Researcher: A phenylalanine sits amid methionines and charged residues at this site on PapC, the P pilus assembly porin of Gammaproteobacteria.

The target sequence is: MRILKTVTVMGRLVDASGKPLKGHHVINHASRGVSEVDGFFSMELSEKSPTLEVRHDSQLLCQFRLDPTSQRENDVLMVGDLRCHPDTLAEAAYKSEKAS

The starting nanobody is: QVQLVESGGGLVRTGGSLRLSCAASGSILSKAFVKWYRQAPGLQREWIATIFLKGRTVYASSVEGRFTGSRENEETVYLYLNNLEPEDTAVYYCEVRPIKTQPRYWGQGTQVTVSS

Backbone model:
């Protein structure tokens, strides 16, 4: 049984107002995509550890925990628009601190 | 070699409409995103629309509400340009970006000129 199974994930990276974010790195383990001018990105997502980190100039800006069991289109996990804003990091840190 | 032909450009008055075509040989469009760009004289190339595999389309804010992209079949994608303004004057290009191969199939462009 392979523990590093991946799925191709595609989506669009946008800011809080829905405008595309160009030139951001979308990272999951060793896989990396770079968002294009329309916000589009494509990369491999680990099914076991399906968290995308978004970085620009090496700084972590937001992150997304995806559901790799979601319905696929042409064997691709299409996640639509991912809205990257600072509250995603602050909310994650708050919830993690509160649960501990 | 995949050949891309943009067509449908022309001269139109302000408020007019045009339909641009992006045609590709074979059935490559069924497994590719189609993106539209334009370049006005003296300006950088501007992304204007992306048509996803199932027809979902996203637009730059400068054209949203006026332009509509659609897939017509496995060889042709359209971009409908409505309510055109002089600022829309540019050469329009389509890019066919296959999901599993190189993303760099570009046409030679089609000129759109919008007069007052």
């Amino acid at each position: 049984m392979r523990i590093l199974k991946t799925v191709t994930v595609m989506g669009r990276l946008v800011d809080a107002s829905g405008k595309p974010l160009k030139g951001h790195h979308v990272i999951n383990h060793a896989s990396r995509g770079v968002s294009e001018v329309d916000g589009f990105f494509s990369m491999e997502l680990s099914e076991k550890s399906p968290t995308l980190e978004v970085r620009h100039d090496s700084q972590l800006l937001c992150q997304f925990r995806l559901d790799p069991t979601s319905q696929r289109e042409n064997d691709v996990l299409m996640v639509g628009d991912l809205r990257c804003h600072p509250d995603t990091l602050a909310e994650a840190a708050y919830k993690s601190e509160k649960a501990s | 070699q995949v050949q891309l032909v943009e067509s449908g450009g022309g001269l139109v008055r302000t408020g007019g409409s045009l339909r641009l075509s992006c045609a590709a040989s074979g059935s490559i469009l069924s497994k590719a995103f189609v993106k539209w760009y334009r370049q006005a004289p003296g300006l950088q190339r501007e992304w204007i629309a992306t048509i996803f595999l199932k027809g979902r389309t996203v637009y730059a804010s400068s054209v949203e509400g006026r332009f509509t992209g659609s897939r017509e079949n496995e060889e042709t994608v359209y971009l409908y340009l409505n309510n055109l303004e002089p600022e829309d004057t540019a050469v329009y290009y389509c890019e066919v970006r296959p999901i599993k191969t190189q993303p760099r199939y570009w046409g030679q462009g089609t000129q759109v000129t919008v007069s007052s």

How do they meet?

Modeller: Every structure and outcome here is computed, and none has experimental confirmation. Numbering runs sequentially along each chain, without an antibody scheme. The binder's Phe33 rests against target Phe40 and Met10, while its Lys35 and Arg97 pair with nearby acids. Its framework residues Tyr37 and Trp47 cover target Val37.

Researcher: Does Phe33Tyr + Arg56Lys + Ile99Thr make the binder less effective?

Modeller: Yes, it is predicted to be less effective. In the current lead, Phe33 and Ile99 both touch target Met10, and adding hydroxyls may suit that greasy surface poorly. Lys56 keeps the positive charge. The variant has no reliable placement, so its contacts are unknown.

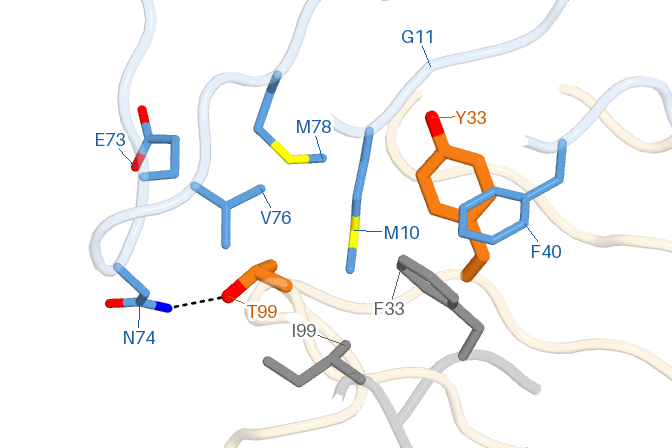
Phe33Tyr and Ile99Thr near target Met10 and Phe40, with old side chains gray, new ones orange and target residues blue. Dashes in these pictures mark polar contacts in a single prediction; the discussion ignores those that don't recur across predictions.

Researcher: Does Thr50Tyr + Arg56Leu + Ile99Tyr bind less well than the current lead?

Modeller: Yes, less well in the prediction, with no dependable pose. Thr50 in CDR2 hydrogen-bonds to target Asp38, and tyrosine's hydroxyl would sit much farther out. Tyr99 adds bulk by target Met10, while Leu56 cannot form a salt bridge.

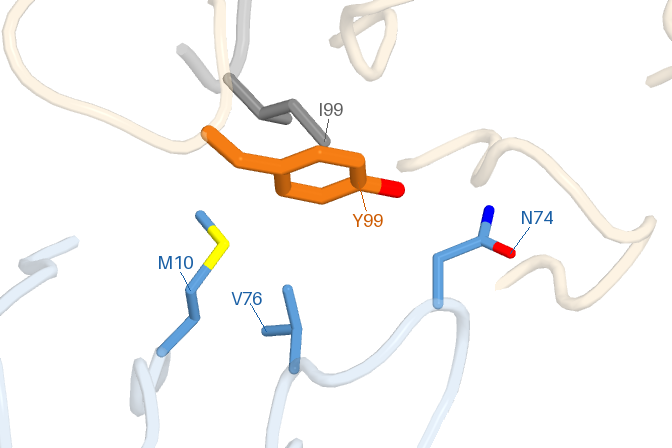
Ile99Tyr near target Met10, Asn74 and Val76.

Researcher: Does Lys35His + Phe52Leu + Val58Trp make it stick better?

Modeller: No, modelled binding worsens and the docking is uncertain. Lys35 in CDR1 bridges target Glu36 and Asp38, which a shorter, mostly neutral histidine probably cannot do. Phe52, grazing target Met78, also shrinks, and Val58, against target Arg12, grows considerably.

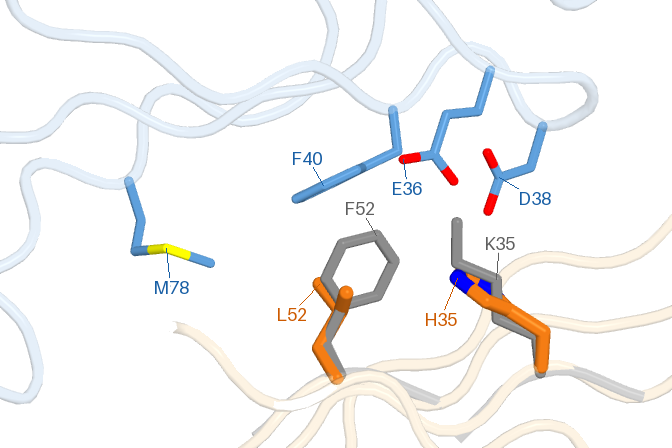
Lys35His and Phe52Leu overlaid on the lead's pose, near target Glu36, Asp38 and Met78.

Researcher: Should Leu29Phe + Lys54Ala + Arg56Lys + Arg97Gln go into affinity maturation?

Modeller: No, it is predicted to undermine binding. Leu29 has no lasting contact, but Lys54 lies against target Glu73, and Arg97 in CDR3 pairs with target Glu36. Two positive charges go together, and without a trustworthy pose I cannot separate their effects.

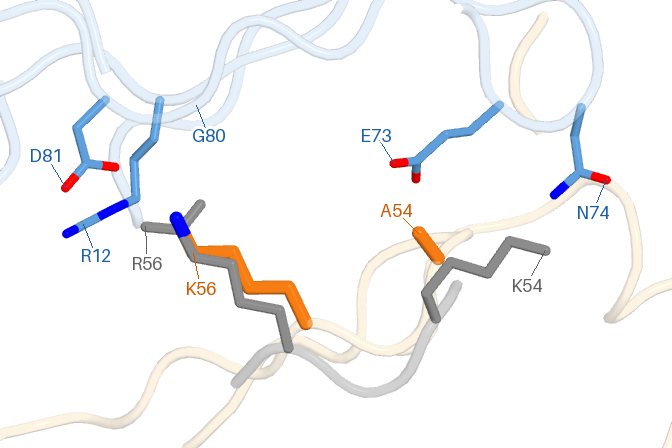
Arg56Lys and Lys54Ala near target Arg12, Glu73 and Asp81.

Researcher: Is binding diminished with Phe33Trp + Thr50Phe + Arg56Lys?

Modeller: Yes, predicted binding is diminished, and no clear arrangement emerges. Tryptophan may crowd target Met10 and Phe40, while Phe50 has no hydroxyl to offer target Asp38.

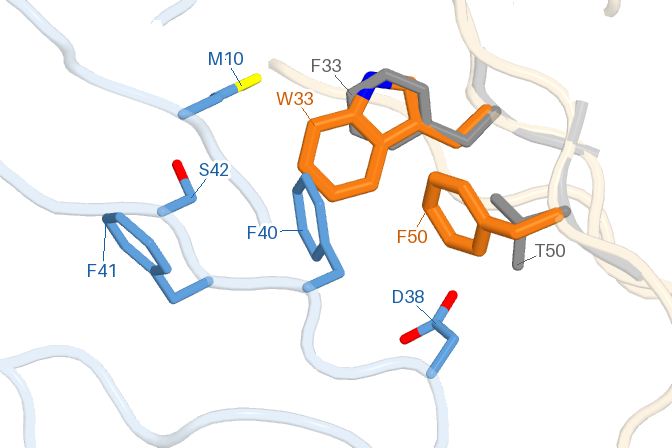
Phe33Trp and Thr50Phe overlaid on the lead's pose, near target Met10, Asp38 and Phe40.

Researcher: If Phe52Tyr + Arg56Phe + Val58Ile were built, would it beat the current lead?

Modeller: Probably not; it is expected to fall short. Arg56 has mixed surroundings, pairing with target Asp81 but lying near the like-charged target Arg12. Phenylalanine removes both attraction and repulsion, and the other mutations are modest. The pose is unresolved, and the old contacts don't explain the loss.

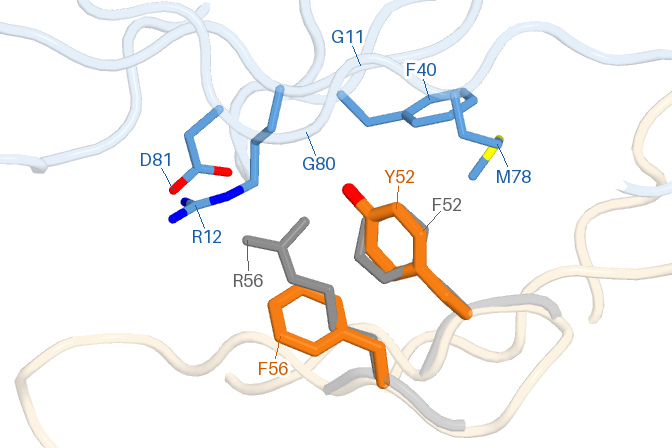
Arg56Phe and Phe52Tyr overlaid on the lead's pose, near target Arg12, Met78 and Asp81.

Researcher: Does Phe33Ile + Phe52Tyr + Val58Leu make the binder less effective?

Modeller: Yes, by the prediction, which cannot place it securely. Isoleucine is hydrophobic but branches near the backbone, so it may cover target Phe40 less well than Phe33 does. The hydroxyl at 52 or the longer chain at 58 could equally matter.

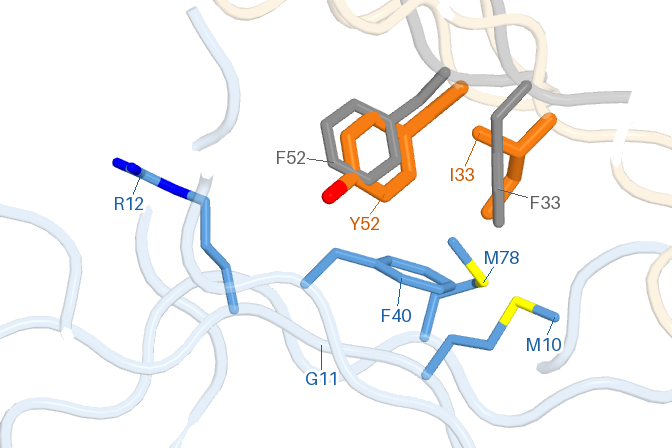
Phe33Ile and Phe52Tyr near target Met10, Phe40 and Met78.

Researcher: Does Phe33Arg + Phe52Gln + Leu53Tyr bind less well?

Modeller: Yes, computed binding is weaker, with no settled pose. Polar side chains replace two rings facing target Met10, Phe40 and Met78, plausibly a poor match. Leu53 only brushes target Asn74, and tyrosine's own effect there is hidden.

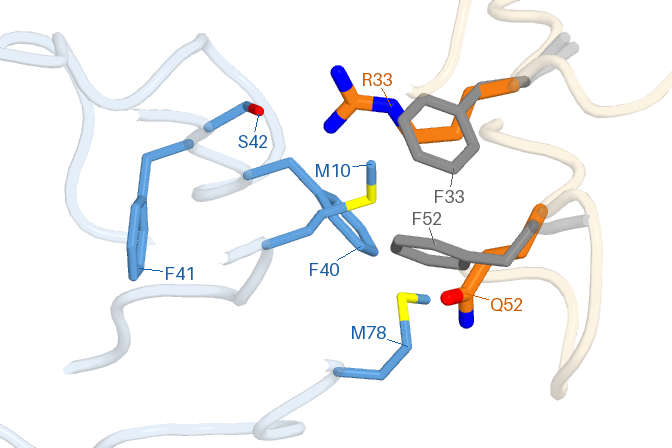
Phe33Arg and Phe52Gln near target Met10, Phe40 and Met78.

Researcher: Would Phe33Ile + Lys35Ile + Leu53Asn + Val58Leu stick better?

Modeller: No, binding is predicted to worsen. Ile35 would leave target Glu36 and Asp38 without lysine's balancing charge, and burying unpaired acids is costly. That is inference, since four positions change and the complex is poorly defined.

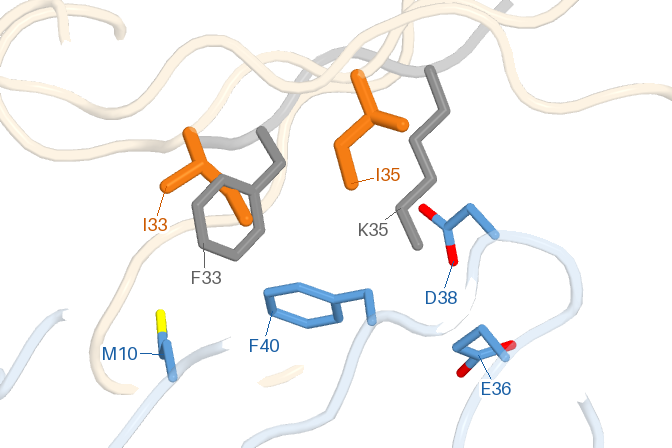
Phe33Ile and Lys35Ile near target Glu36, Asp38 and Phe40.

Researcher: Should Lys35Tyr + Phe52Trp + Arg97Val + Ile99Met go forward for maturation?

Modeller: No, it seems to undermine predicted binding, and the nanobody finds no convincing position. Both its salt-bridge partners for target Glu36 disappear, while the side chains facing target Met78 and Met10 change shape.

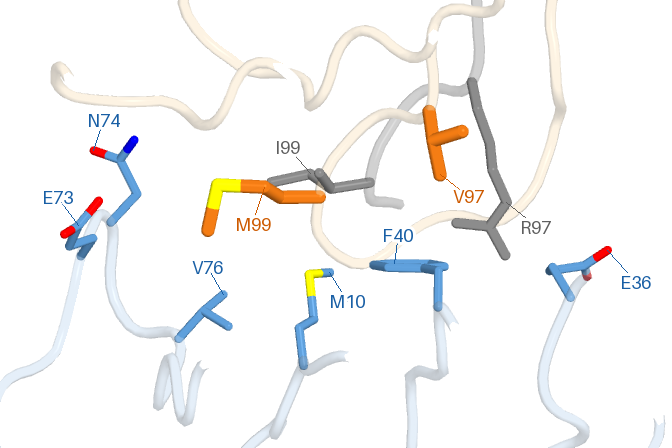
Ile99Met and Arg97Val near target Met10, Glu36 and Phe40.

Researcher: Is binding diminished with Lys35Gln + Thr50Glu + Arg97Ser?

Modeller: Yes, diminished in the model. Two positive charges leave the target's acidic patch, and a negative one replaces the hydroxyl bonded to target Asp38. Repulsion is plausible, though no credible pose confirms it.

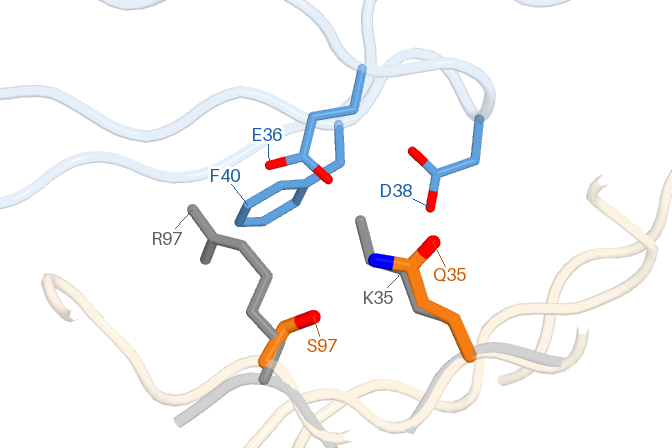
Lys35Gln and Arg97Ser overlaid on the lead's pose, near target Glu36, Asp38 and Phe40.

Researcher: Would Lys35Tyr + Thr50Asn + Phe52Val + Arg56Tyr beat the current lead?

Modeller: Probably not; the prediction puts it behind and leaves its orientation doubtful. Tyr35 and Asn50 can donate hydrogen bonds, but may not replace the charge and geometry that Lys35 and Thr50 offer target Asp38. Val52 also gives up a ring.

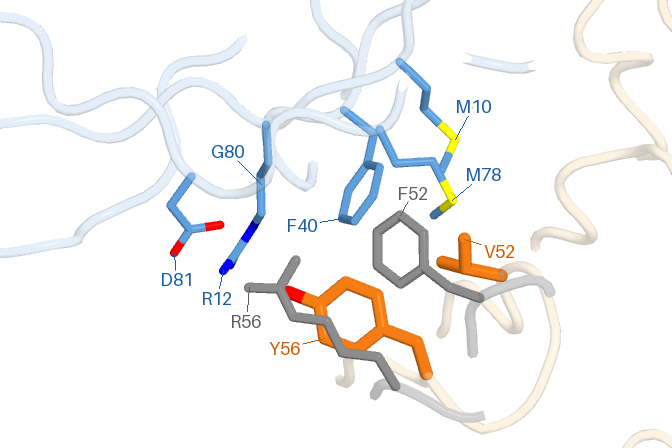
Arg56Tyr and Phe52Val near target Arg12, Met78 and Asp81.

Researcher: Does Arg56Phe + Arg97Lys + Ile99Met make the binder less effective?

Modeller: Yes, less effective as modelled. Lys97 keeps a charge for target Glu36 and Met99 stays hydrophobic for target Met10, while Phe56 cannot pair with target Asp81. With no firm pose, the cause is unclear.

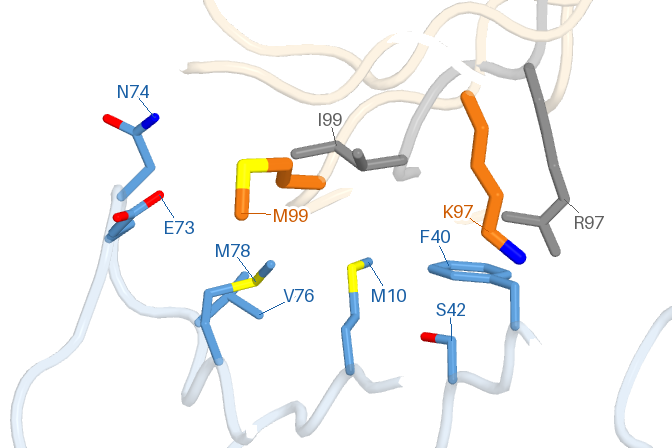
Ile99Met and Arg97Lys near target Met10, Phe40 and Val76.

Researcher: Does Phe33Met + Leu53Phe + Arg56Pro + Val58Tyr bind less well?

Modeller: No, it is predicted to bind better and becomes the current lead. Flexible Met33 keeps the contacts with target Met10 and Phe40. Phe53 lies against target Glu73, where leucine only skimmed neighbouring Asn74. Tyr58 retains target Arg12 and adds Phe40. Pro56 makes no persistent contact, shedding both the salt bridge to target Asp81 and the repulsion from Arg12.

Elsewhere, binder Phe52 reaches target Met10, and Arg97 trades target Phe40 for a hydrogen bond to Ser42. Binder Glu95 comes unfavorably close to target Glu36. Broader packing may explain the gain, but no mutation earns the credit alone.

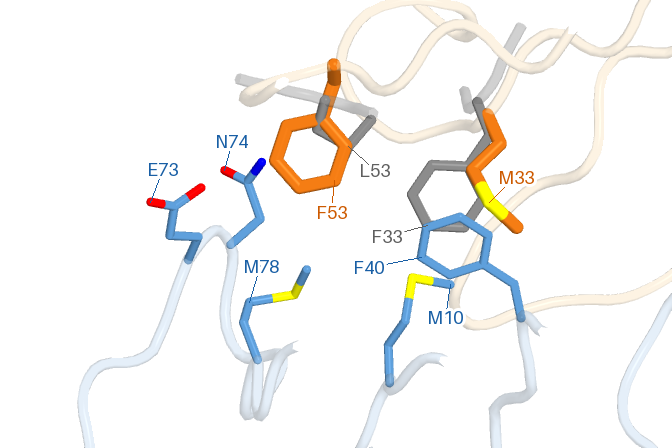
Phe33Met and Leu53Phe near target Met10, Phe40 and Glu73.

Researcher: Does Phe53Tyr + Tyr58Val + Arg97Ile make it stick better?

Modeller: Yes, predicted binding improves greatly, making this the current lead. Tyr53 still lies against target Glu73 and adds a hydrogen bond, which phenylalanine cannot supply. The restored Val58 only grazes target Arg12 and Asp38. Ile97 gives up target Glu36 and Ser42 and just brushes Phe40, so arginine's salt bridge is dispensable in this setting.

The pose also shifts. Binder Lys31 gains a salt bridge to target Glu73, Phe52 moves from the target's methionines onto Arg12, and Met33 leaves target Met10. The richer bonding around Glu73 may drive the gain, though the mutations are not tested separately.

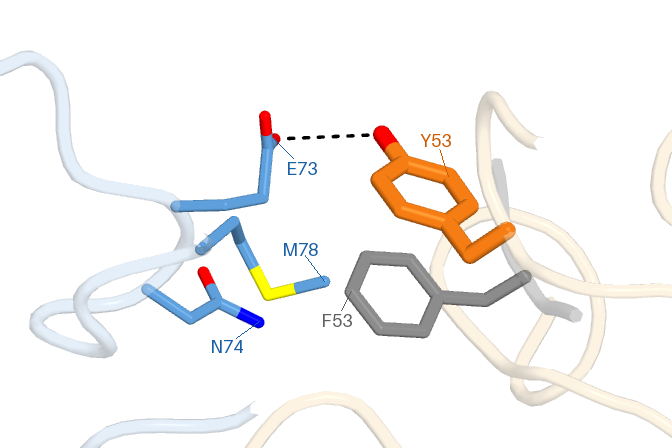
Phe53Tyr near target Glu73, Asn74 and Met78.

Researcher: Should Met33Phe + Tyr53Leu + Lys54Asn + Ile97Arg go into maturation?

Modeller: No, it is predicted to undermine binding severely, and the pose becomes unreliable. Leu53 cannot hydrogen-bond to target Glu73, and Asn54 cannot keep Lys54's salt bridge to it, which may explain the drop. Restoring the larger starting residues at 33 and 97 might also crowd target Phe40 in the shifted pose.

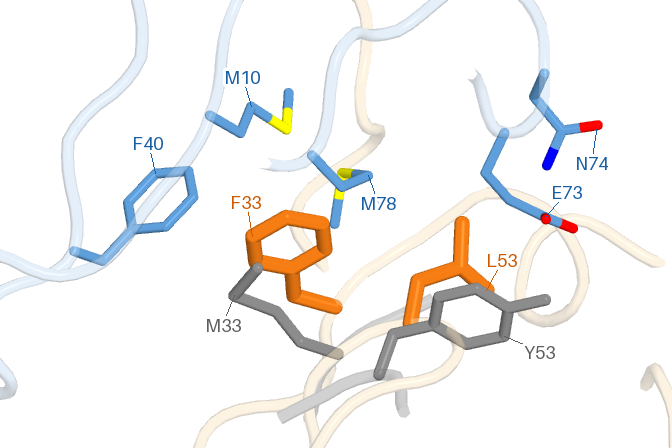
Met33Phe and Tyr53Leu near target Phe40 and Glu73.

Researcher: Is binding diminished with Lys35Val + Phe52Asn + Tyr53Asn + Arg104His?

Modeller: Yes, sharply diminished in the prediction, with no believable docking. Lys35 and Arg104 both form salt bridges to target Glu36, and neither replacement is likely to. Asn52 lacks the ring that covers target Arg12, Asp38 and Phe40, and Asn53 may be too short for target Glu73.

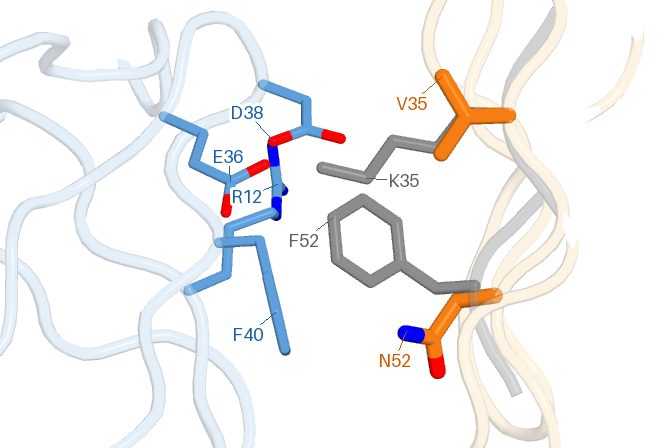
Phe52Asn and Lys35Val overlaid on the lead's pose, near target Arg12, Glu36, Asp38 and Phe40.

Researcher: Which design comes out best overall?

Modeller: The current lead, carrying Phe33Met + Leu53Tyr + Arg56Pro + Arg97Ile relative to the start. It is predicted to bind far better, although its interface is only moderately certain.

Its sequence is: QVQLVESGGGLVRTGGSLRLSCAASGSILSKAMVKWYRQAPGLQREWIATIFYKGPTVYASSVEGRFTGSRENEETVYLYLNNLEPEDTAVYYCEVIPIKTQPRYWGQGTQVTVSS

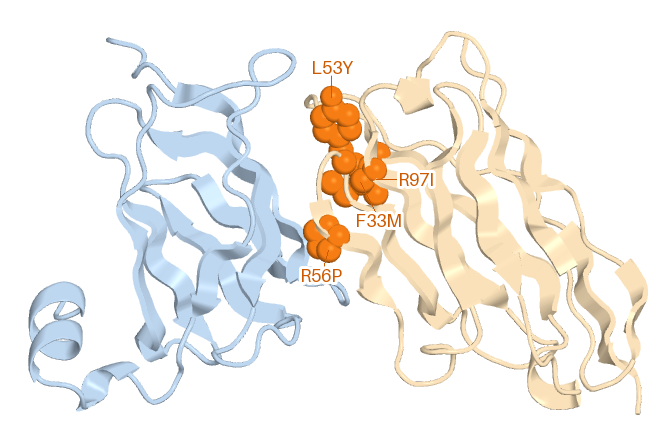
The final complex, with the target pale blue, the binder pale orange and side chains that differ from the start as orange spheres.

Researcher: What does this target want from a binder?

Modeller: The predictions favor positive charges and hydrogen-bond donors at its acids. Binder Lys31, Tyr53 and Lys54 surround target Glu73. Lys35 bridges target Glu36 and Asp38, supported by Arg104 at the former and the small hydroxyl-bearing Thr50 at the latter.

They also favor hydrophobic cover nearby: flexible Met33 on target Phe40, aromatic Phe52 across target Arg12, Asp38 and Phe40, Trp47 over target Val37, and branched Ile99 against target Met10, Val76 and Met78. Positions 56 and 97 need no charge in this design.

They argue against neutralizing Lys35 or Lys54, putting bulk or an acid at 50, and replacing Phe52 or Ile99. Every such variant fares worse, but each carries other mutations too, so these remain cautions about combinations.